# Reshaping a minibinder for a TRAPP subunit

The target is a subunit of the Komagataella transport protein particle (TRAPP) complex.

Target sequence: MSLYLALIGTRDNPLYEMEIKMDPIRDFCPFIVHSALDIIEDLQWKTNQLYFKNIDNYDNYSISGYVTPGNIKFMILYQNLRSDEAIRQFFGELNDLYVKTLLSPFYTINEAIRSKAFDQKVRMLSRKYFNL

Starting binder: RERREIKYRVAQSLVKIIIDAEDSDDDDDDDDATRRMATEILRRILDRALADPNVEPQWKEMRAEFVTLVLRQ

Co-folded model of the target and the binder:
């Protein structure tokens, strides 16, 4: 099982990245995810849904996304994850964590999230839902 | 419009990666793998962009540059 996660700001700027076992494509994960952003943007205009499962594929990898009300995009590129329900729950908790970050007086919206505590919590979520 | 500009900039970065990997005098296997992956990803992006009949002309120019890069291999 492997996962690349990106939180993407409103100007397509990276806010946060995490990668687990994405060799051999590790260095290309950002390019693959960014190439799928127009797909999720087109889809978000057509529905009130926040979660968009399996919106694109690259080789044996799948891409799913979640768009916050503030138009921040959570994008995952993954292989051999267990279920769509686990991914949905992961995004739900990730959004809760992101919202807590927004409440901090020291964080400016649409800037990179450099908190080690945030990174540690995101990695705990990946272990919880995907045994990664 | 803003989305298309970002996607085009991503494609330009891949063109640069391919050119830089070709200009290396090292017979490094990592440079070959980098070039092949960048080429595959760029081809996918170009195929998708050019499937739209209303795509901006710069995409057709980039396709022509891509074909030239592939033929040099």
């Amino acid at each position: 099982m492997s996962l690349y996660l990106a939180l993407i700001g409103t100007r397509d700027n990276p806010l946060y990245e995490m990668e687990i076992k994405m060799d051999p494509i590790r260095d290309f994960c950002p390019f693959i995810v960014h190439s799928a952003l127009d797909i999720i943007e087109d889809l978000q205009w057509k529905t009130n849904q926040l979660y968009f499962k399996n919106i694109d594929n690259y080789d044996n990898y799948s891409i799913s996304g979640y768009v916050t009300p503030g138009n921040i995009k959570f994008m995952i590129l993954y292989q051999n994850l267990r279920s769509d329900e686990a991914i949905r729950q992961f995004f739900g908790e990730l959004n809760d964590l992101y919202v807590k970050t927004l409440l901090s007086p020291f964080y400016t919206i649409n800037e990179a999230i450099r908190s080690k505590a945030f990174d540690q919590k995101v990695r705990m979520l990946s272990r919880k839902y995907f045994n990664l | 419009r803003e989305r298309r500009e970002i996607k085009y900039r991503v494609a330009q970065s891949l063109v640069k990666i391919i050119i830089d990997a070709e200009d290396s005098d090292d017979d490094d296997d990592d440079d070959d793998a980098t070039r092949r992956m960048a080429t595959e990803i760029l081809r996918r992006i170009l195929d998708r962009a050019l499937a739209d009949p209303n795509v901006e002309p710069q995409w057709k120019e980039m396709r022509a540059e891509f074909v030239t890069l592939v033929l040099r291999q």

All structures and effects described here are a model's predictions, unverified by measurement.

## R3Y+L14I+T34Y+M37W

The starting binder, our first incumbent, has no reliable placement on the target, so its contacts are unknown. This variant adds three aromatic side chains and swaps leucine for isoleucine.

Its predicted grip loosens. The placement stays uncertain, leaving no contacts to explain why.

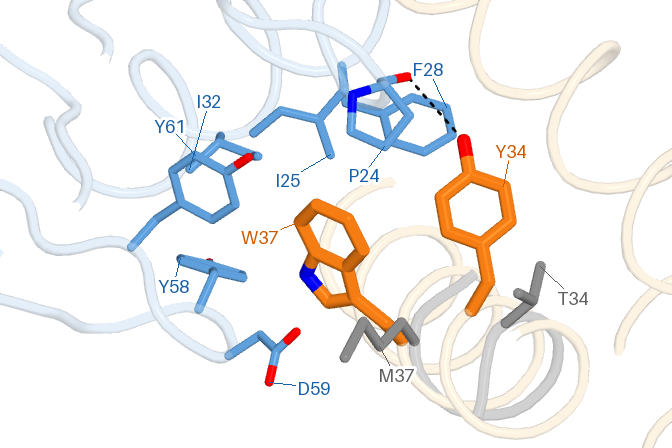
M37W and T34Y near target F28 and Y58, with the old binder overlaid on the new pose (old side chains gray, new orange, target residues blue). Throughout, dashed lines are the polar contacts of just the one model drawn; only those that persist from model to model count as bonds in the text.

## K7L+T34M+A38V

Three hydrophobic replacements go into the first two helices of the same unplaced binder.

The variant is predicted to associate less readily than the incumbent. Again, no trustworthy pose offers a reason.

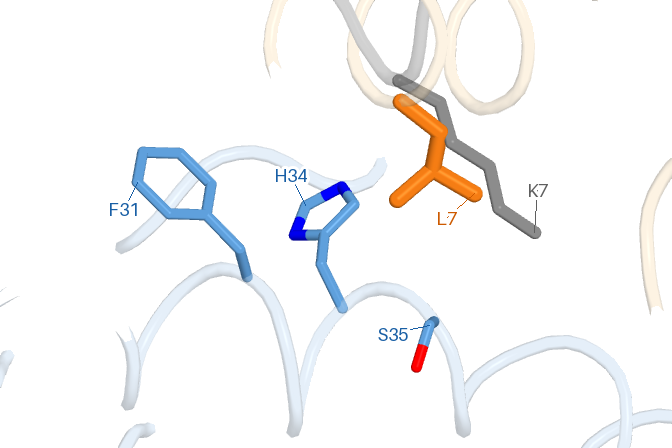
K7L near target F31, H34 and S35, with the old binder overlaid on the new pose.

## I6L+T34A+R44K+V70K

These replacements span all three helices, at positions with no known contacts.

The complex seems more tightly bound in the model, and this becomes the incumbent. A definite pose appears: binder L6 rests against target H34, and binder A34 against target F28. Binder K44 forms a salt bridge with the target's D56, hydrogen-bonds to its N57 backbone and lies along its Y58. Binder K70 makes no lasting contact. The first three plausibly help seat the helices, though none is tested alone.

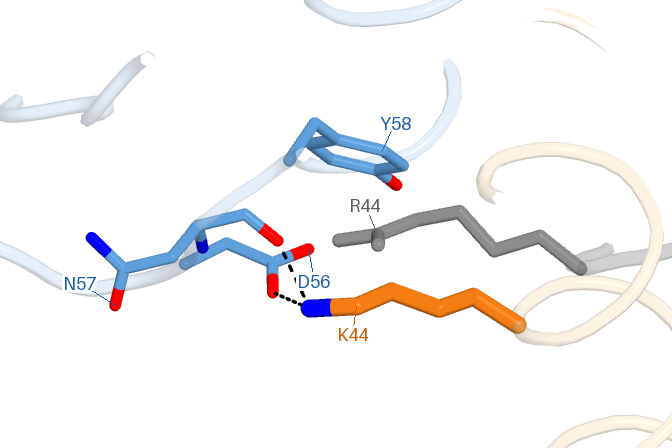
R44K beside target D56, N57 and Y58.

## A33D+A34T

In the second helix, binder A33 grazes target P24, while binder A34 meets target F28.

The predicted effect is much weaker binding. The pose becomes unreliable. Threonine, tyrosine and methionine at 34 have all accompanied uncertain poses, suggesting little room there, but the new aspartate could also be responsible.

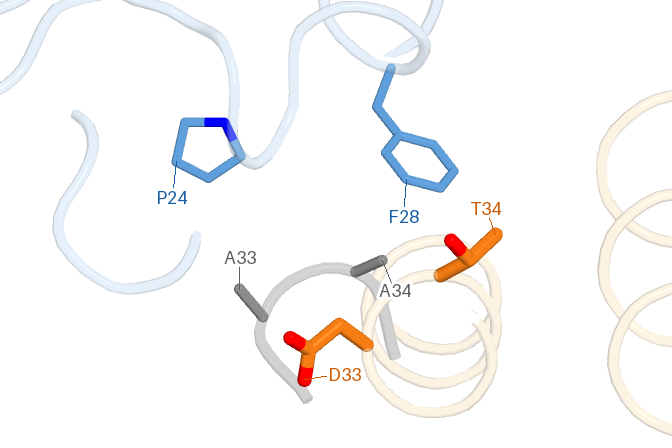
A34T and A33D near target P24 and F28.

## K7E+L14Y+R48H

Binder K7 touches target S35 and pairs with target D38. Binder L14 sits against target F28, and binder R48 pairs with target D56.

Predicted binding is diminished. Binder Y14 still reaches the phenylalanine, but E7 and H48 lose their partners, and binder R3 gives up salt bridges to target D12 and E41. Making the binder less positive probably suits these acidic patches poorly.

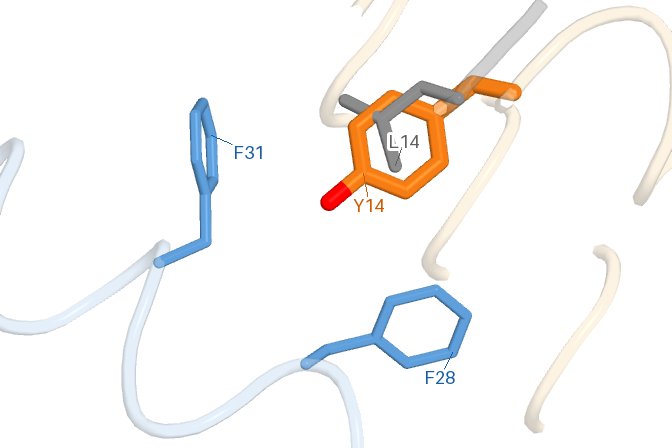
L14Y beside target F28 and F31.

## L6D+M37E+E40R

Binder L6 contacts target H34. Binder M37 nestles among the target's I25, F28, I32, Y58 and Y61, and binder E40 leans on that same Y58.

With these replacements, the binder is expected to bind far worse. No dependable pose survives. Burying a carboxylate means stripping away its water, a likely cost at both 6 and 37.

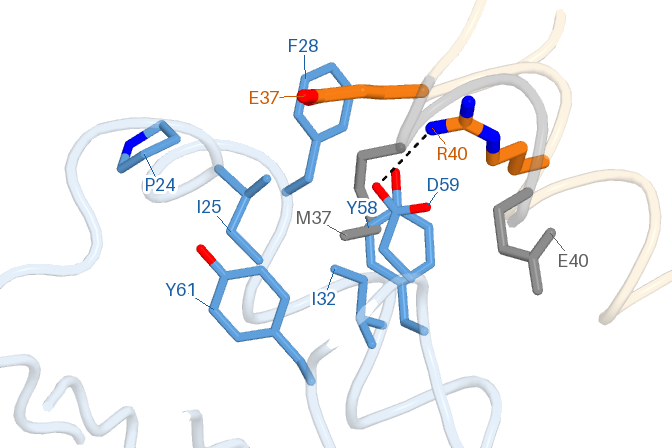
M37E and E40R near target I25, F28, I32, Y58 and Y61.

## R3E+A38K+R48I

In the first helix, binder R3 forms salt bridges with the target's D12, D38 and E41 and touches its L37. Binder A38 faces target F28, and binder R48 pairs with target D56.

The modelled grip loosens sharply, and the placement becomes uncertain. Each replacement is suspect: one sets acid against acids, one crowds an aromatic contact with lysine, and one removes a salt bridge.

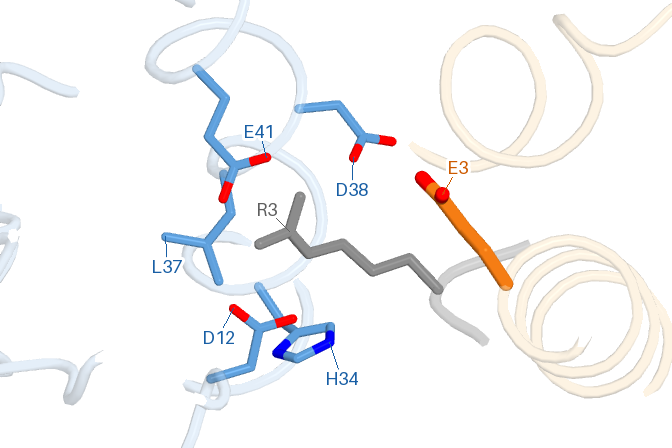
R3E near target D12, D38 and E41, with the variant overlaid on the earlier pose.

## R3K+L6D+A38V+E40A

Binder R3 sits in the target's acidic cluster, while binder L6, A38 and E40 touch target H34, F28 and Y58, respectively.

This variant is predicted to associate far less readily, with no clear pose. Lysine keeps the charge at 3 but lacks arginine's broad hydrogen-bonding head. L6D also appeared in an earlier setback, so lysine may not be to blame.

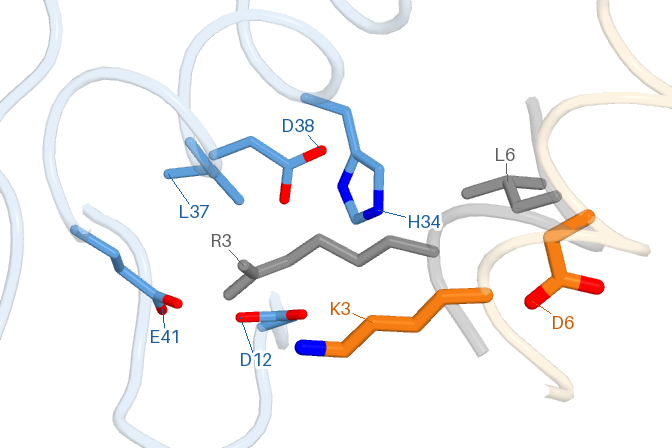
R3K and L6D near target D12, H34, D38 and E41, with the variant overlaid on the earlier pose.

## K7L+V10I+E40Q

In the first helix, binder K7 contacts target S35 and D38, and binder V10 touches target F31. In the second, binder E40 lies against target Y58.

The modelled complex seems much more tightly bound, making this the incumbent. Binder L7 and I10 keep the contacts with target S35 and F31, although the salt bridge at 7 goes. Binder Q40 still meets target Y58 and adds hydrogen bonds to the backbone and side chain of target D59. Binder L14 now reaches target F31, and binder I45 reaches target S35.

An amide can donate hydrogen bonds to an aspartate that glutamate would repel, and fuller hydrophobic packing may help too. K7L featured in an earlier loss, so context appears to matter.

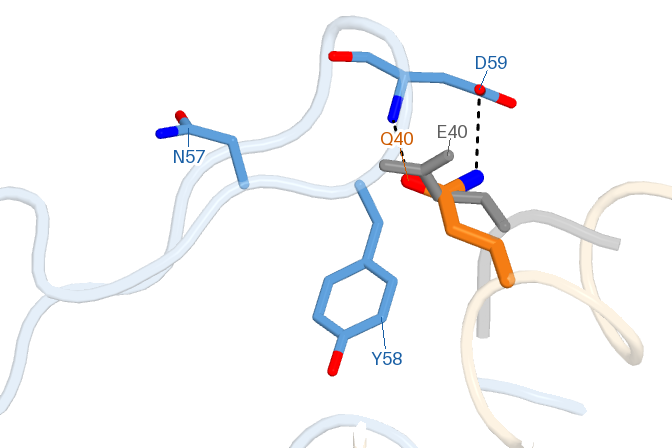
E40Q beside target N57, Y58 and D59.

## L6V+K44Y

Binder L6 rests on target H34, while binder K44 engages target D56, Y58 and the N57 backbone.

Binding is expected to get much weaker. The model cannot place this variant reliably. Tyrosine cannot supply lysine's salt bridge, and valine is shorter than leucine and less comfortable in a helix.

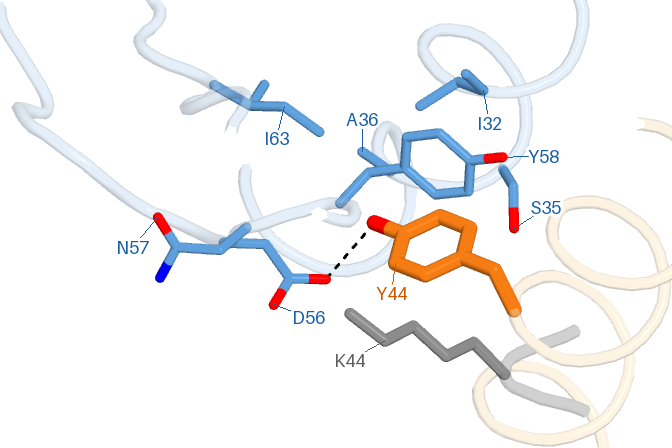
K44Y near target D56, N57 and Y58.

## Q40N+K44R

Binder Q40 hydrogen-bonds to target D59, and binder K44 pairs with target D56. Both replacements keep the chemical class but change the length.

Predicted binding is greatly diminished, and the pose turns uncertain. Geometry may matter as much as chemistry: asparagine could fall short, while arginine, the starting residue at 44, could be too bulky.

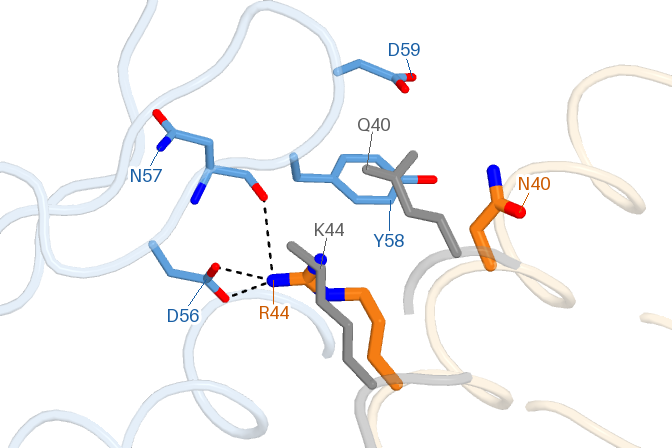
K44R and Q40N near target D56, N57, Y58 and D59.

## R3G+L14A

Binder R3 bridges target D12, D38 and E41, though it also lies near the like-charged target K73. Binder L14 covers target F28 and F31.

The trimmed binder is expected to bind far worse. Its G3 only brushes target D12, and its A14 has no stable contact. Losing charge pairing and hydrophobic cover together probably explains the drop.

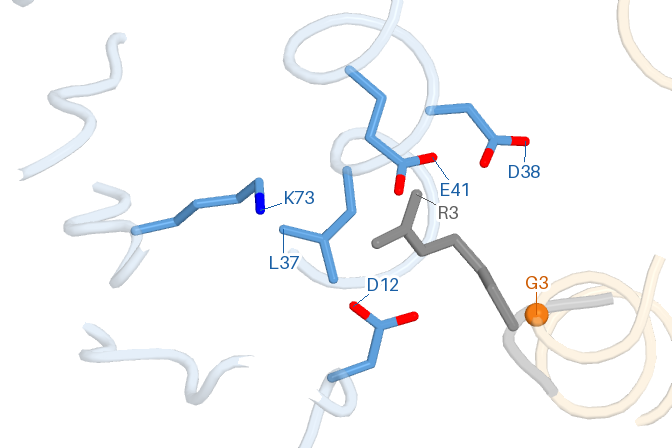
R3G near target D12, D38, E41 and K73.

## L6Q+Q40R+R43L+K44R

Binder L6 touches target H34, binder Q40 and K44 hold the target's D56–D59 stretch, and binder R43 has no regular partner.

The predicted grip is much looser, with no credible pose. Arginines might seem natural beside aspartates, but they may disrupt a close fit. The polar replacement at 6 is another candidate.

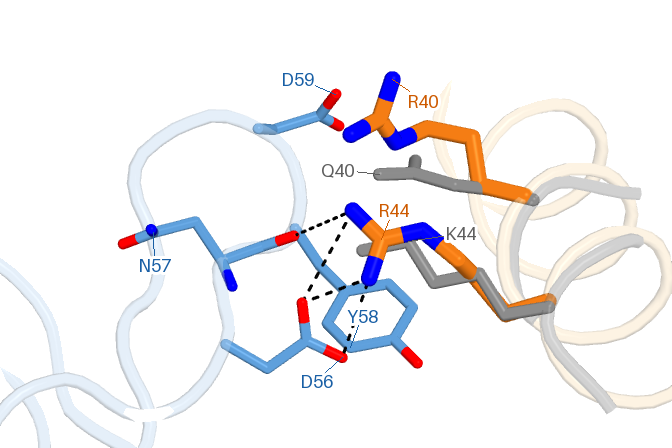
K44R and Q40R near target D56, Y58 and D59.

## E2S+R3M+I17V

All three sit in the first helix. Binder E2 makes no persistent contact, binder R3 occupies the acidic cluster, and binder I17 touches target F28.

The variant is predicted to associate less readily. Binder S2 stays free, V17 keeps its contact, and M3 touches target D12 and L37 without salt bridges. Binder R48 picks up target D38, apparently too little compensation. Methionine seems to mimic arginine's stalk while missing its useful charged tip.

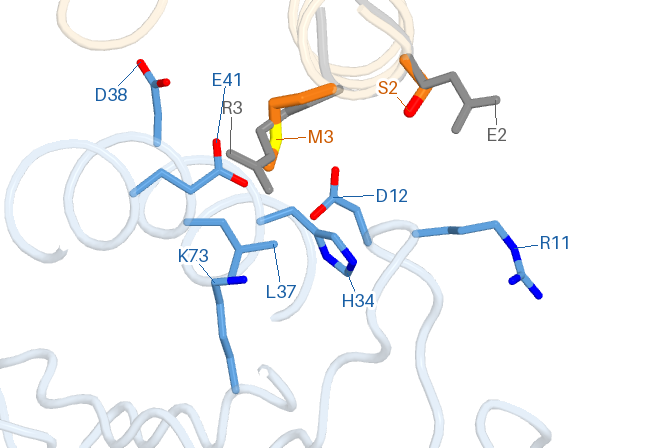
R3M and E2S near target R11, D12, L37, D38 and E41.

## R3Q+L7A

Binder R3 pairs with the target's acids, and binder L7, a helical turn away, lies against target S35.

The complex seems far more loosely bound in the model, and its pose is doubtful. Glutamine cannot form salt bridges and alanine offers less surface, so both changes may weaken the first helix's modelled hold.

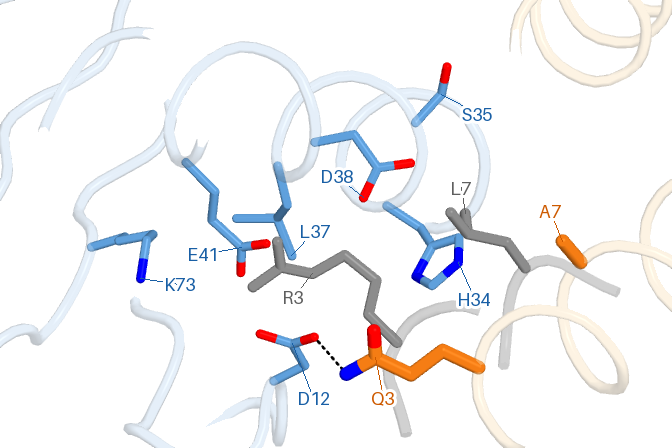
R3Q and L7A near target D12, S35, D38 and E41.

## E2D+L6I+A38L+Q40R

Binder E2 has no fixed partner. Binder L6 meets target H34, binder A38 meets target F28, and binder Q40 bonds to target D59.

The computed result is much weaker binding, without a reliable placement. Leucine may overfill position 38, where valine and lysine also accompanied losses. Restoring isoleucine at 6 or removing the amide at 40 could matter as well.

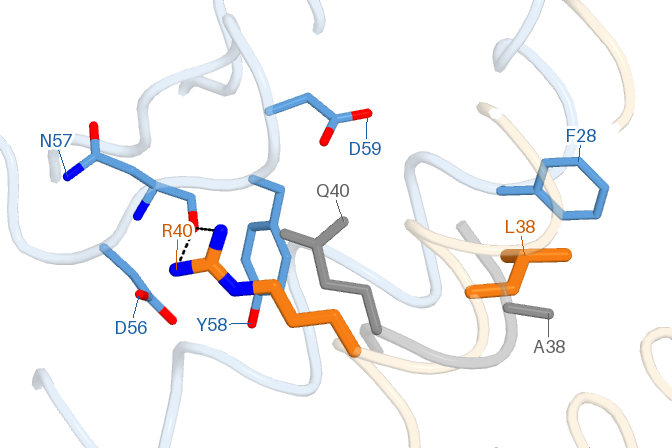
Q40R and A38L near target F28, Y58 and D59.

## R1S+E2Q

At the binder's N-terminus, neither R1 nor E2 maintains contact with the target.

Predicted binding is enhanced, and the variant becomes the incumbent. Binder S1 remains free, while Q2 just skims target R11. So faint a contact does not explain the gain, though serine often caps the start of a helix well.

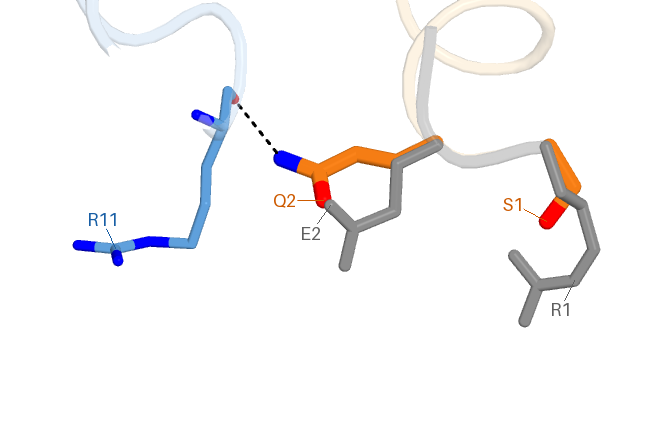
E2Q and R1S near target R11.

## I19T+A49V+E65Q

Binder I19, A49 and E65, one in each helix, all lack lasting target contacts.

The variant is expected to bind about equally well, so the incumbent stays. The new side chains also stay clear of the target, which probably explains the indifference.

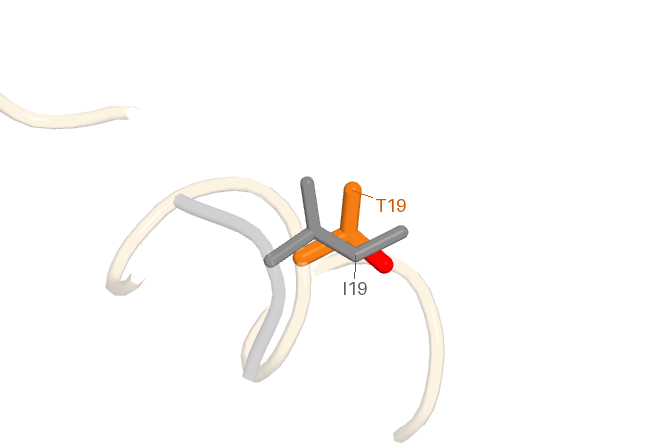
I19T, with no target residue close enough to draw.

## What this target wants

The best design combines I6L+T34A+R44K+V70K, K7L+V10I+E40Q and R1S+E2Q. It has a confident modelled interface and far stronger predicted binding than the start.

Final binder: SQRRELLYRIAQSLVKIIIDAEDSDDDDDDDDAARRMATQILRKILDRALADPNVEPQWKEMRAEFVTLKLRQ

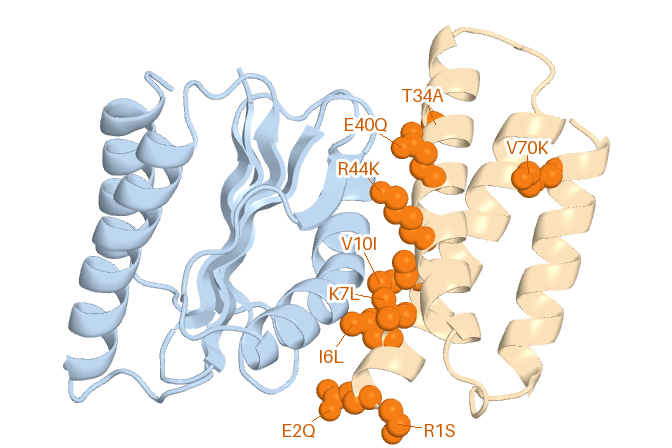
The final complex, with the target pale blue, the binder pale orange and side chains changed from the start as orange spheres.

The predictions favor a hydrophobic center flanked by well-fitted polar groups, though replacements always came in combination. Binder I10, L14, I17, M37 and I41 supply nonpolar cover around target F28 and F31, with small alanines at 34 and 38. Leucines at binder 6 and 7 suit target H34 and S35.

On one flank, the model prefers arginine at binder 3, facing target D12, D38 and E41. On the other, it favors binder Q40 for target D59, and binder K44 and R48 for target D56, with Q40 and K44 also lying along target Y58.

The predictions argue against acids at binder 3, 6, 7 or 37, extra bulk at 34 or 38, and trimming the hydrophobic contacts. Even conservative swaps at 6, 40 and 44 accompany large predicted losses, so shape appears to count alongside charge.